Variants of a minibinder against a DUF3168 domain-containing protein

The target is a DUF3168 domain-containing protein from Flavobacteriaceae: MKKTGGQIEYEIYNLWKDLINEEINGTFYLRGTRPINSDKEDAIISFMTGLDDQMQTGALNINIYVPDIDIGNSNSVKNIARCNELEAFMLQLTENWTVKSEYKFTLGQTINTFEEDDIHQHFVNVKLKYKRLTI

The starting binder is: DPALEAAYGRIRRQTRVLMRRTRKQARGRAARARRRGGMSAADRREAERNKAEYRRLLGIYADLNQRRERQ

The two are predicted to dock like this:
Amino acid sequence: MKKTGGQIEYEIYNLWKDLINEEINGTFYLRGTRPINSDKEDAIISFMTGLDDQMQTGALNINIYVPDIDIGNSNSVKNIARCNELEAFMLQLTENWTVKSEYKFTLGQTINTFEEDDIHQHFVNVKLKYKRLTI
Amino acid sequence: DPALEAAYGRIRRQTRVLMRRTRKQARGRAARARRRGGMSAADRREAERNKAEYRRLLGIYADLNQRRERQ
Repeated sequence: MKKTGGQIEYEIYNLWKDLINEEINGTFYLRGTRPINSDKEDAIISFMTGLDDQMQTGALNINIYVPDIDIGNSNSVKNIARCNELEAFMLQLTENWTVKSEYKFTLGQTINTFEEDDIHQHFVNVKLKYKRLTI
Repeated sequence: DPALEAAYGRIRRQTRVLMRRTRKQARGRAARARRRGGMSAADRREAERNKAEYRRLLGIYADLNQRRERQ
């Protein structure tokens, strides 16, 4: 049974939402639903690409935003320790998701952190590759 | 269902505690491996036990999560 990108995004969100919500001080959101002015550690899942054959395969991003540390005079720096903690958390979760389920996951690249300069934050980027077994 | 919510809450907490403990243990193993020039057999067994337990808890979590979402 084939599913759309939005259905796949929502299902993976549901699998992990409460585990991720427990780790961050903000909220895990579907793409487009994060409040614009959030200053909390929020996570966002986004469906990126998919191939629809006898199996459905593709990629999603999970980005976890971490506010920078204020060092005065409108200057801020990366919260390196917190970003590293969240990288490790997501690595543990993804590497150990070997449960019997509809979805198999691998990492599309090494988990790393990028600057989001416009809002004085950084985000931990998890490129998640999925393989979905159809009926 | 209050019983399902309670079980789900317990497994989430157990999973979180285990994740934090295993990260601490992994840092210790990495430090020992650097000093020795390799990972000991005891440390390899600890790592494998931790992976197995974490994967078991994630399996229970996934089952409870699915049942909860169907409510």

All structures and effects on binding are computed predictions, untested by experiment.

Taken as a pair, R68Q+E69L appears to disfavor predicted binding relative to the starting design, which serves as the reference. Binder R68 and E69 form salt bridges with target D18 and K17, respectively. Neutral side chains cannot keep these charge pairs, which may explain why the variant has no reliable pose.

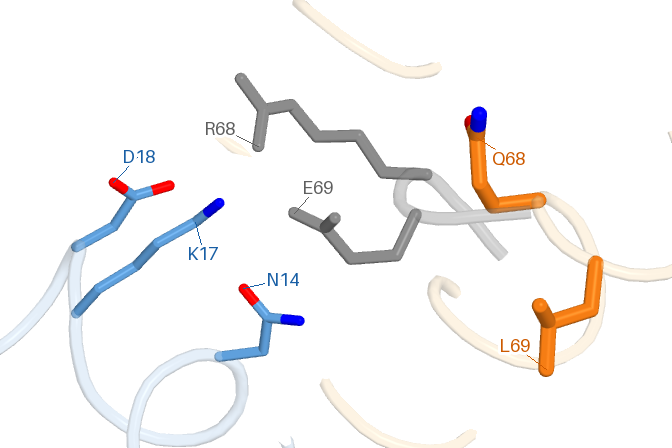
R68Q+E69L overlaid on the reference pose near target N14, K17 and D18, with old side chains gray, new ones orange and target residues blue. Throughout, dashed lines are the polar contacts of just the one model drawn; the description keeps to bonds found in a majority of the models.

In this model, Y54Q+E69D leaves the binder much worse at binding. The ring of binder Y54 lies against target Q92 and N96. Glutamine offers less packing surface, and aspartate at 69 has a shorter reach toward target K17. Either could matter, but the variant cannot be placed with confidence.

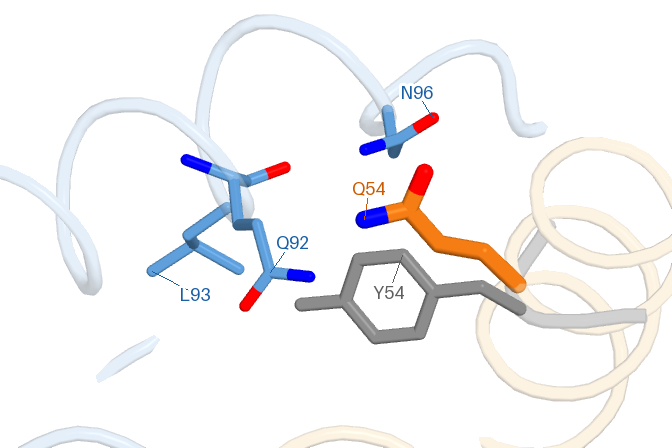
Y54Q overlaid on the reference pose near target Q92, L93 and N96.

R12E+L58F greatly weakens predicted binding and leaves the pose uncertain. Binder L58 nestles against target L93, N96 and W97, where phenylalanine may be too bulky. Binder R12 only grazes target D18 and E22, but a glutamate there could repel both.

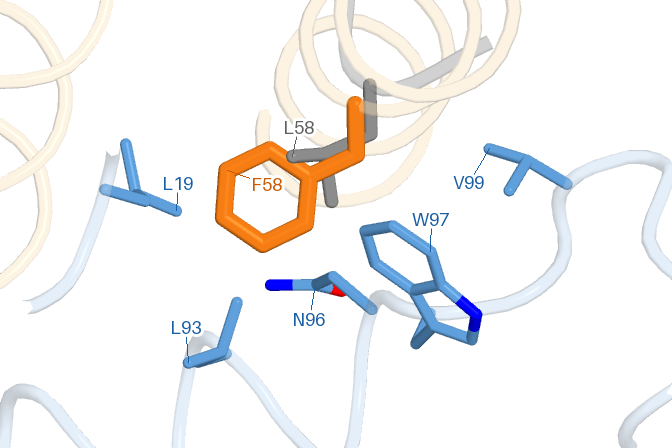
L58F among target L19, L93, N96, W97 and V99.

In our screen, M19F+K51Q is predicted to weaken binding sharply. Binder M19 rests on target F89, while K51 hardly reaches target N96. A rigid ring may fit less well than flexible methionine, though no dependable pose is available to check this.

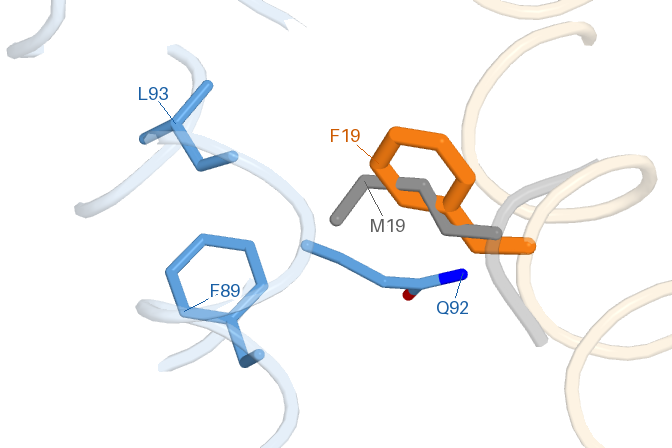
M19F overlaid on the reference pose near target F89, Q92 and L93.

The R16T+Y54F substitutions greatly reduce predicted affinity, and the binder finds no settled position. Threonine cannot make the salt bridge from binder R16 to target E22. Phenylalanine keeps the ring that meets target Q92 and N96 but lacks the hydroxyl. The two effects cannot be separated.

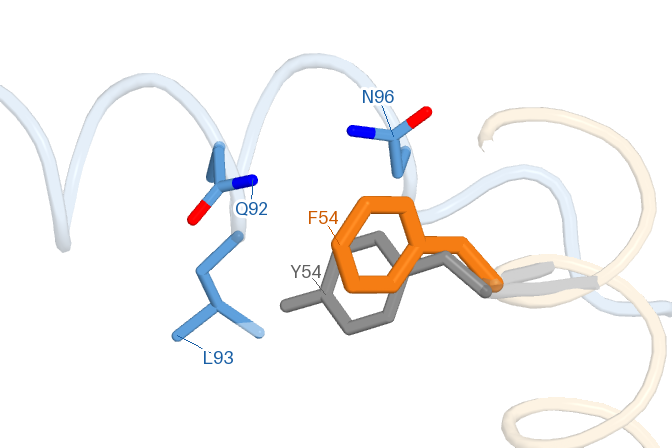
Y54F overlaid on the reference pose near target Q92, L93 and N96.

The takeaway for R23Y+E69Q is that modeled binding improves greatly. Binder R23 only skims the target, whereas Y23 packs against target E85 and A88. Binder Q69 gives up the salt bridge to target K17 and just brushes N14. Elsewhere, binder T15 now meets target L19, R20 pairs with target E23, and R16 trades its salt bridge with target E22 for a hydrogen bond to that residue's backbone. Better seating of the first helix may outweigh the lost charge pairs. This variant becomes the reference.

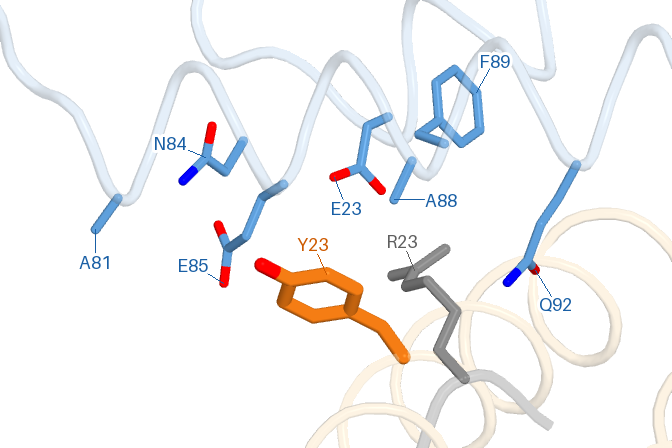
R23Y near target E23, E85, A88, F89 and Q92.

Taken together, Y23Q+R68L appears to disfavor binding in the model. The tyrosine packing and the salt bridge from binder R68 to target D18 are both lost. The binder adopts another pose, with Q23 against target L19, L93 and W97 and hydrogen bonded to N96 and T98, while L68 has no lasting partner. These new contacts apparently do not make up for the old.

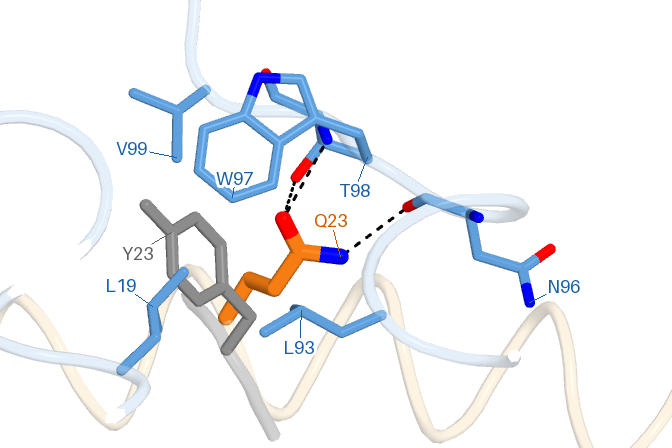
Y23Q near target L19, L93, N96, W97 and T98, with the reference binder overlaid on the new pose.

In this model, M19D+K51S+L58I leaves the binder far worse at binding, with no clear pose. Aspartate puts a charge where binder M19 covers target F89 and Q92, which is probably costly. Isoleucine branches closer to the backbone than leucine and may fit target L93 and W97 poorly. Binder K51 has little contact to lose.

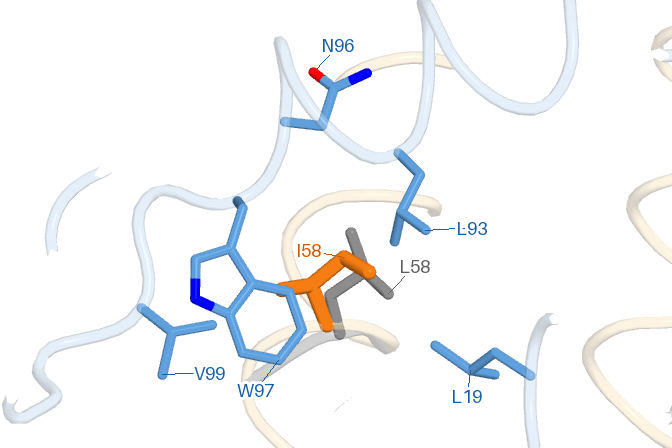
L58I overlaid on the reference pose near target L19, L93, N96, W97 and V99.

R16E+R55K+L58F severely weakens computed binding. In the reference, binder R16 hydrogen bonds to the backbone of target E22, and R55 to target N96 and the E95 backbone. The variant docks differently: E16 lies on target N96 and T98, K55 grazes target E85, and F58 moves to target A88, L91 and Q92. Charge repulsion at 16 and crowding at 58 are plausible causes.

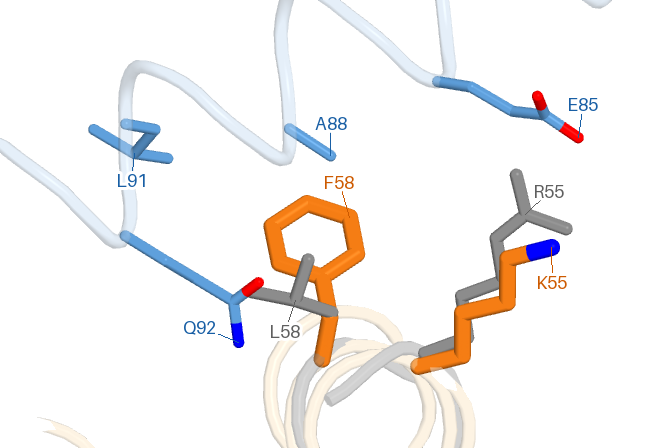
R55K+L58F near target E85, A88, L91 and Q92, with the reference binder overlaid on the new pose.

In our screen, R12Y+R20D is predicted to weaken binding greatly. In the current reference, binder R12 forms a salt bridge with target E22, and R20 with target E23 and E85. Both positive charges go, and aspartate would face acidic neighbors, which nearby target R82 apparently cannot offset. No trustworthy pose emerges.

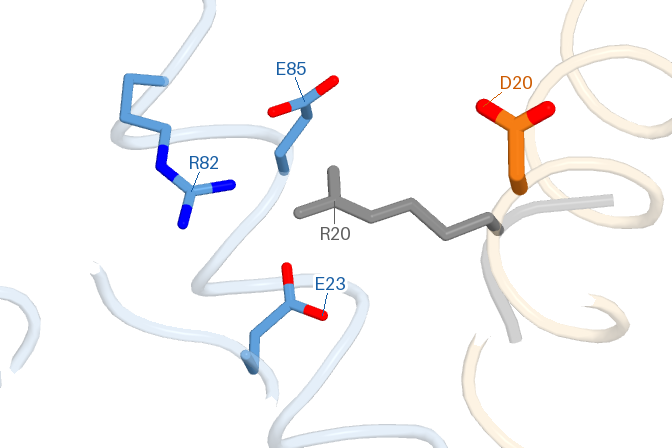
R20D overlaid on the reference pose near target E23, R82 and E85.

The Y54V+N65H substitutions greatly enhance predicted affinity. Binder V54 keeps contact with target N96 but no longer reaches Q92 or L93, and the backbone of binder M19 gains a hydrogen bond to target Q92. Binder H65 retains asparagine's hydrogen bond to the target N14 backbone and adds packing against L15. Valine may leave Q92 more room while histidine extends the interface, though neither is tested alone. Both mutations pass into the reference.

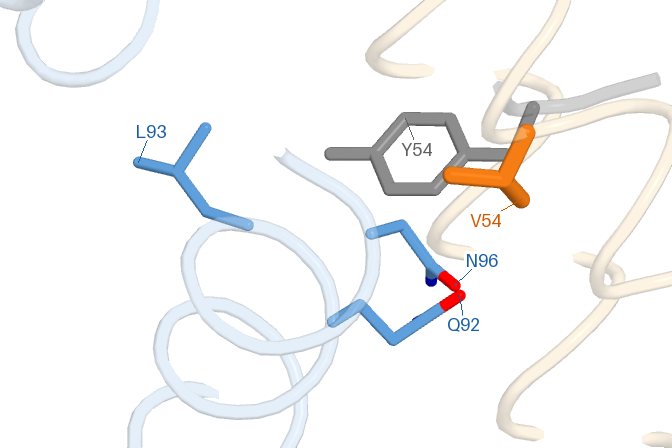
Y54V near target Q92, L93 and N96.

The takeaway for R16H+Y23T+G59I is that modeled binding deteriorates. Binder H16 still holds the target E22 backbone, but a hydrogen bond to E23 replaces the salt bridge that R16 makes in this reference. Binder T23 keeps target A88, loses E85 and hydrogen bonds to Q92, while binder I59 scarcely reaches target T98 and V99. With contacts both gained and lost, the cause is unclear.

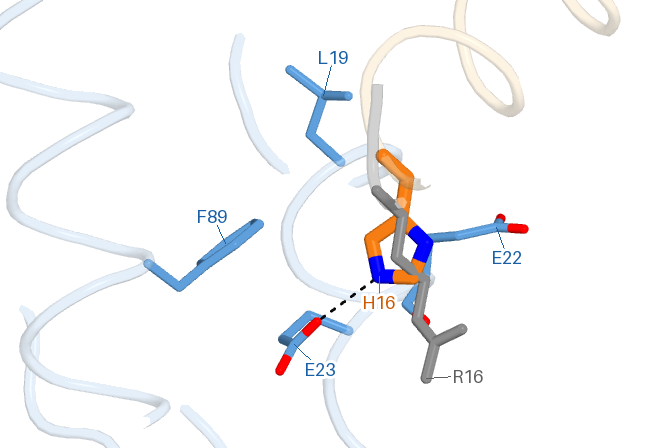
R16H near target L19, E22, E23 and F89.

As a pair, Y8R+R55Y appears to disfavor predicted binding strongly. Binder Y8 packs against and hydrogen bonds to target D18, and R55 does the same with target N96. In the variant's altered pose, R8 has no stable partner despite a charge that complements D18, and Y55 sits at target E23 and E85. The original contacts probably help orient the binder.

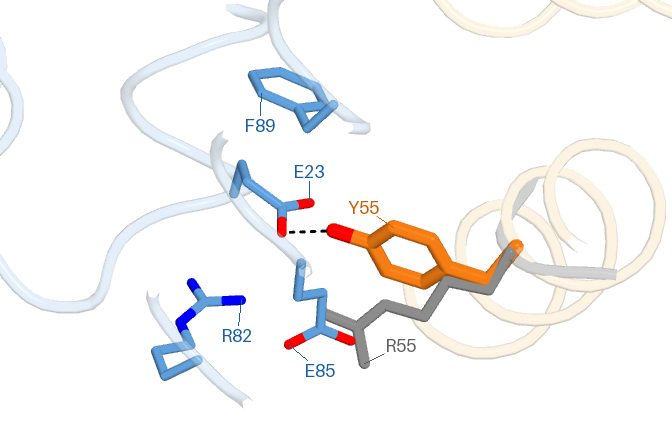
R55Y near target E23, R82, E85 and F89, with the reference binder overlaid on the new pose.

In this model, Y8N+R16K leaves the binder much poorer at binding. The pose changes again: binder N8 loses target D18, and K16 lies against target N96 and T98 instead of E22 and E23. Asparagine may be too short to replace tyrosine, and lysine keeps arginine's charge without its broad hydrogen-bonding group.

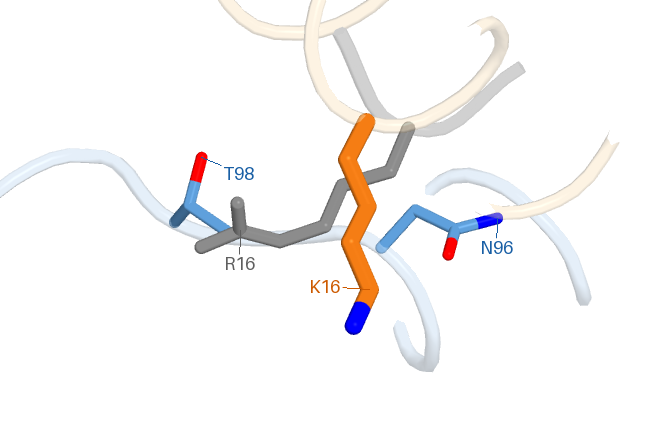
R16K near target N96 and T98, with the reference binder overlaid on the new pose.

M19A+R68K weakens predicted binding by a wide margin. Binder K68 preserves the salt bridge to target D18. Binder A19 still touches target F89 and Q92 but loses L93 and the backbone hydrogen bond to Q92. Hydrogen bonds from binder T22 to target Q92 and from binder H65 to target N14 also disappear. Lost methionine packing is the likelier cause, although the lysine may contribute.

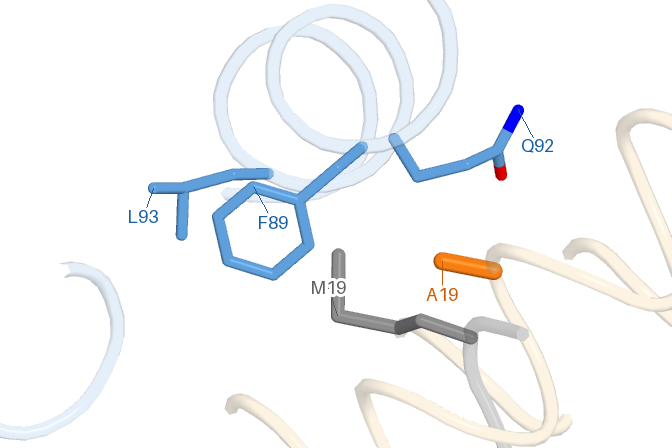
M19A near target F89, Q92 and L93.

In our screen, R12V+Y23R+R55Q is predicted to strengthen binding. Binder V12 packs against target D18 and E22 without the former salt bridge. Arginine at 23, peripheral in the starting design, now pairs with target E23, lies along A88, F89 and Q92, and hydrogen bonds to Q92, while binder R16 gives up its own bridge to E23. Binder Q55 keeps the hydrogen bond to target N96 but loses T98. The value of arginine at 23 thus seems to depend on its surroundings. All three mutations are kept.

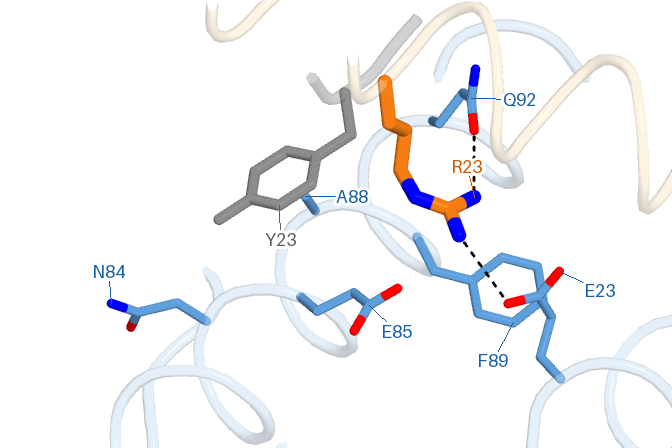
Y23R near target E23, E85, A88, F89 and Q92.

This last variant is the best overall and is predicted to bind far better than the start, from which it differs by R12V+Y54V+R55Q+N65H+E69Q. Its sequence is: DPALEAAYGRIVRQTRVLMRRTRKQARGRAARARRRGGMSAADRREAERNKAEVQRLLGIYADLHQRRQRQ

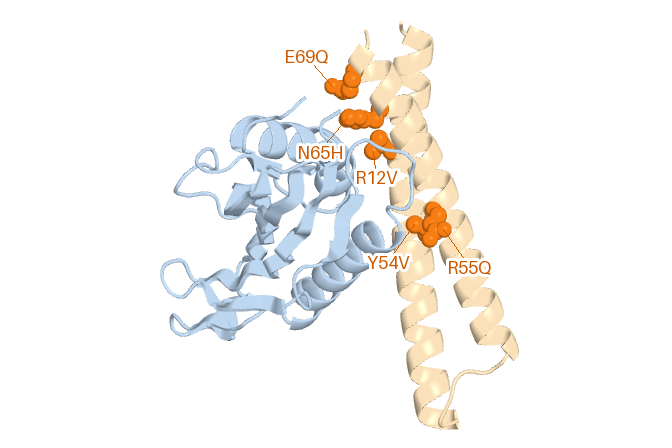
The final complex, with the target pale blue, the binder pale orange and side chains that differ from the start as orange spheres.

The predictions favor a closely fitted hydrophobic center: binder M19 on target F89, Q92 and L93, with binder L58, Y61 and A62 around target W97. On the first helix, they favor tyrosine at 8 for target D18 and arginines at 16, 20 and 23 facing target E22 and E23, with binder T22 and R23 hydrogen bonding to target Q92. On the second, they favor a compact residue at 54 and a hydrogen-bonding one at 55 beside target N96, plus histidine at 65 against target N14 and L15. Salt bridges from binder positions 12 and 69 appear dispensable.

Because every trial combines mutations, advice on single positions is an inference. With that limit, the predictions argue against acidic residues at binder positions 12, 16 and 20, against replacing Y8 or R16, and against changing the size or shape of M19 and L58.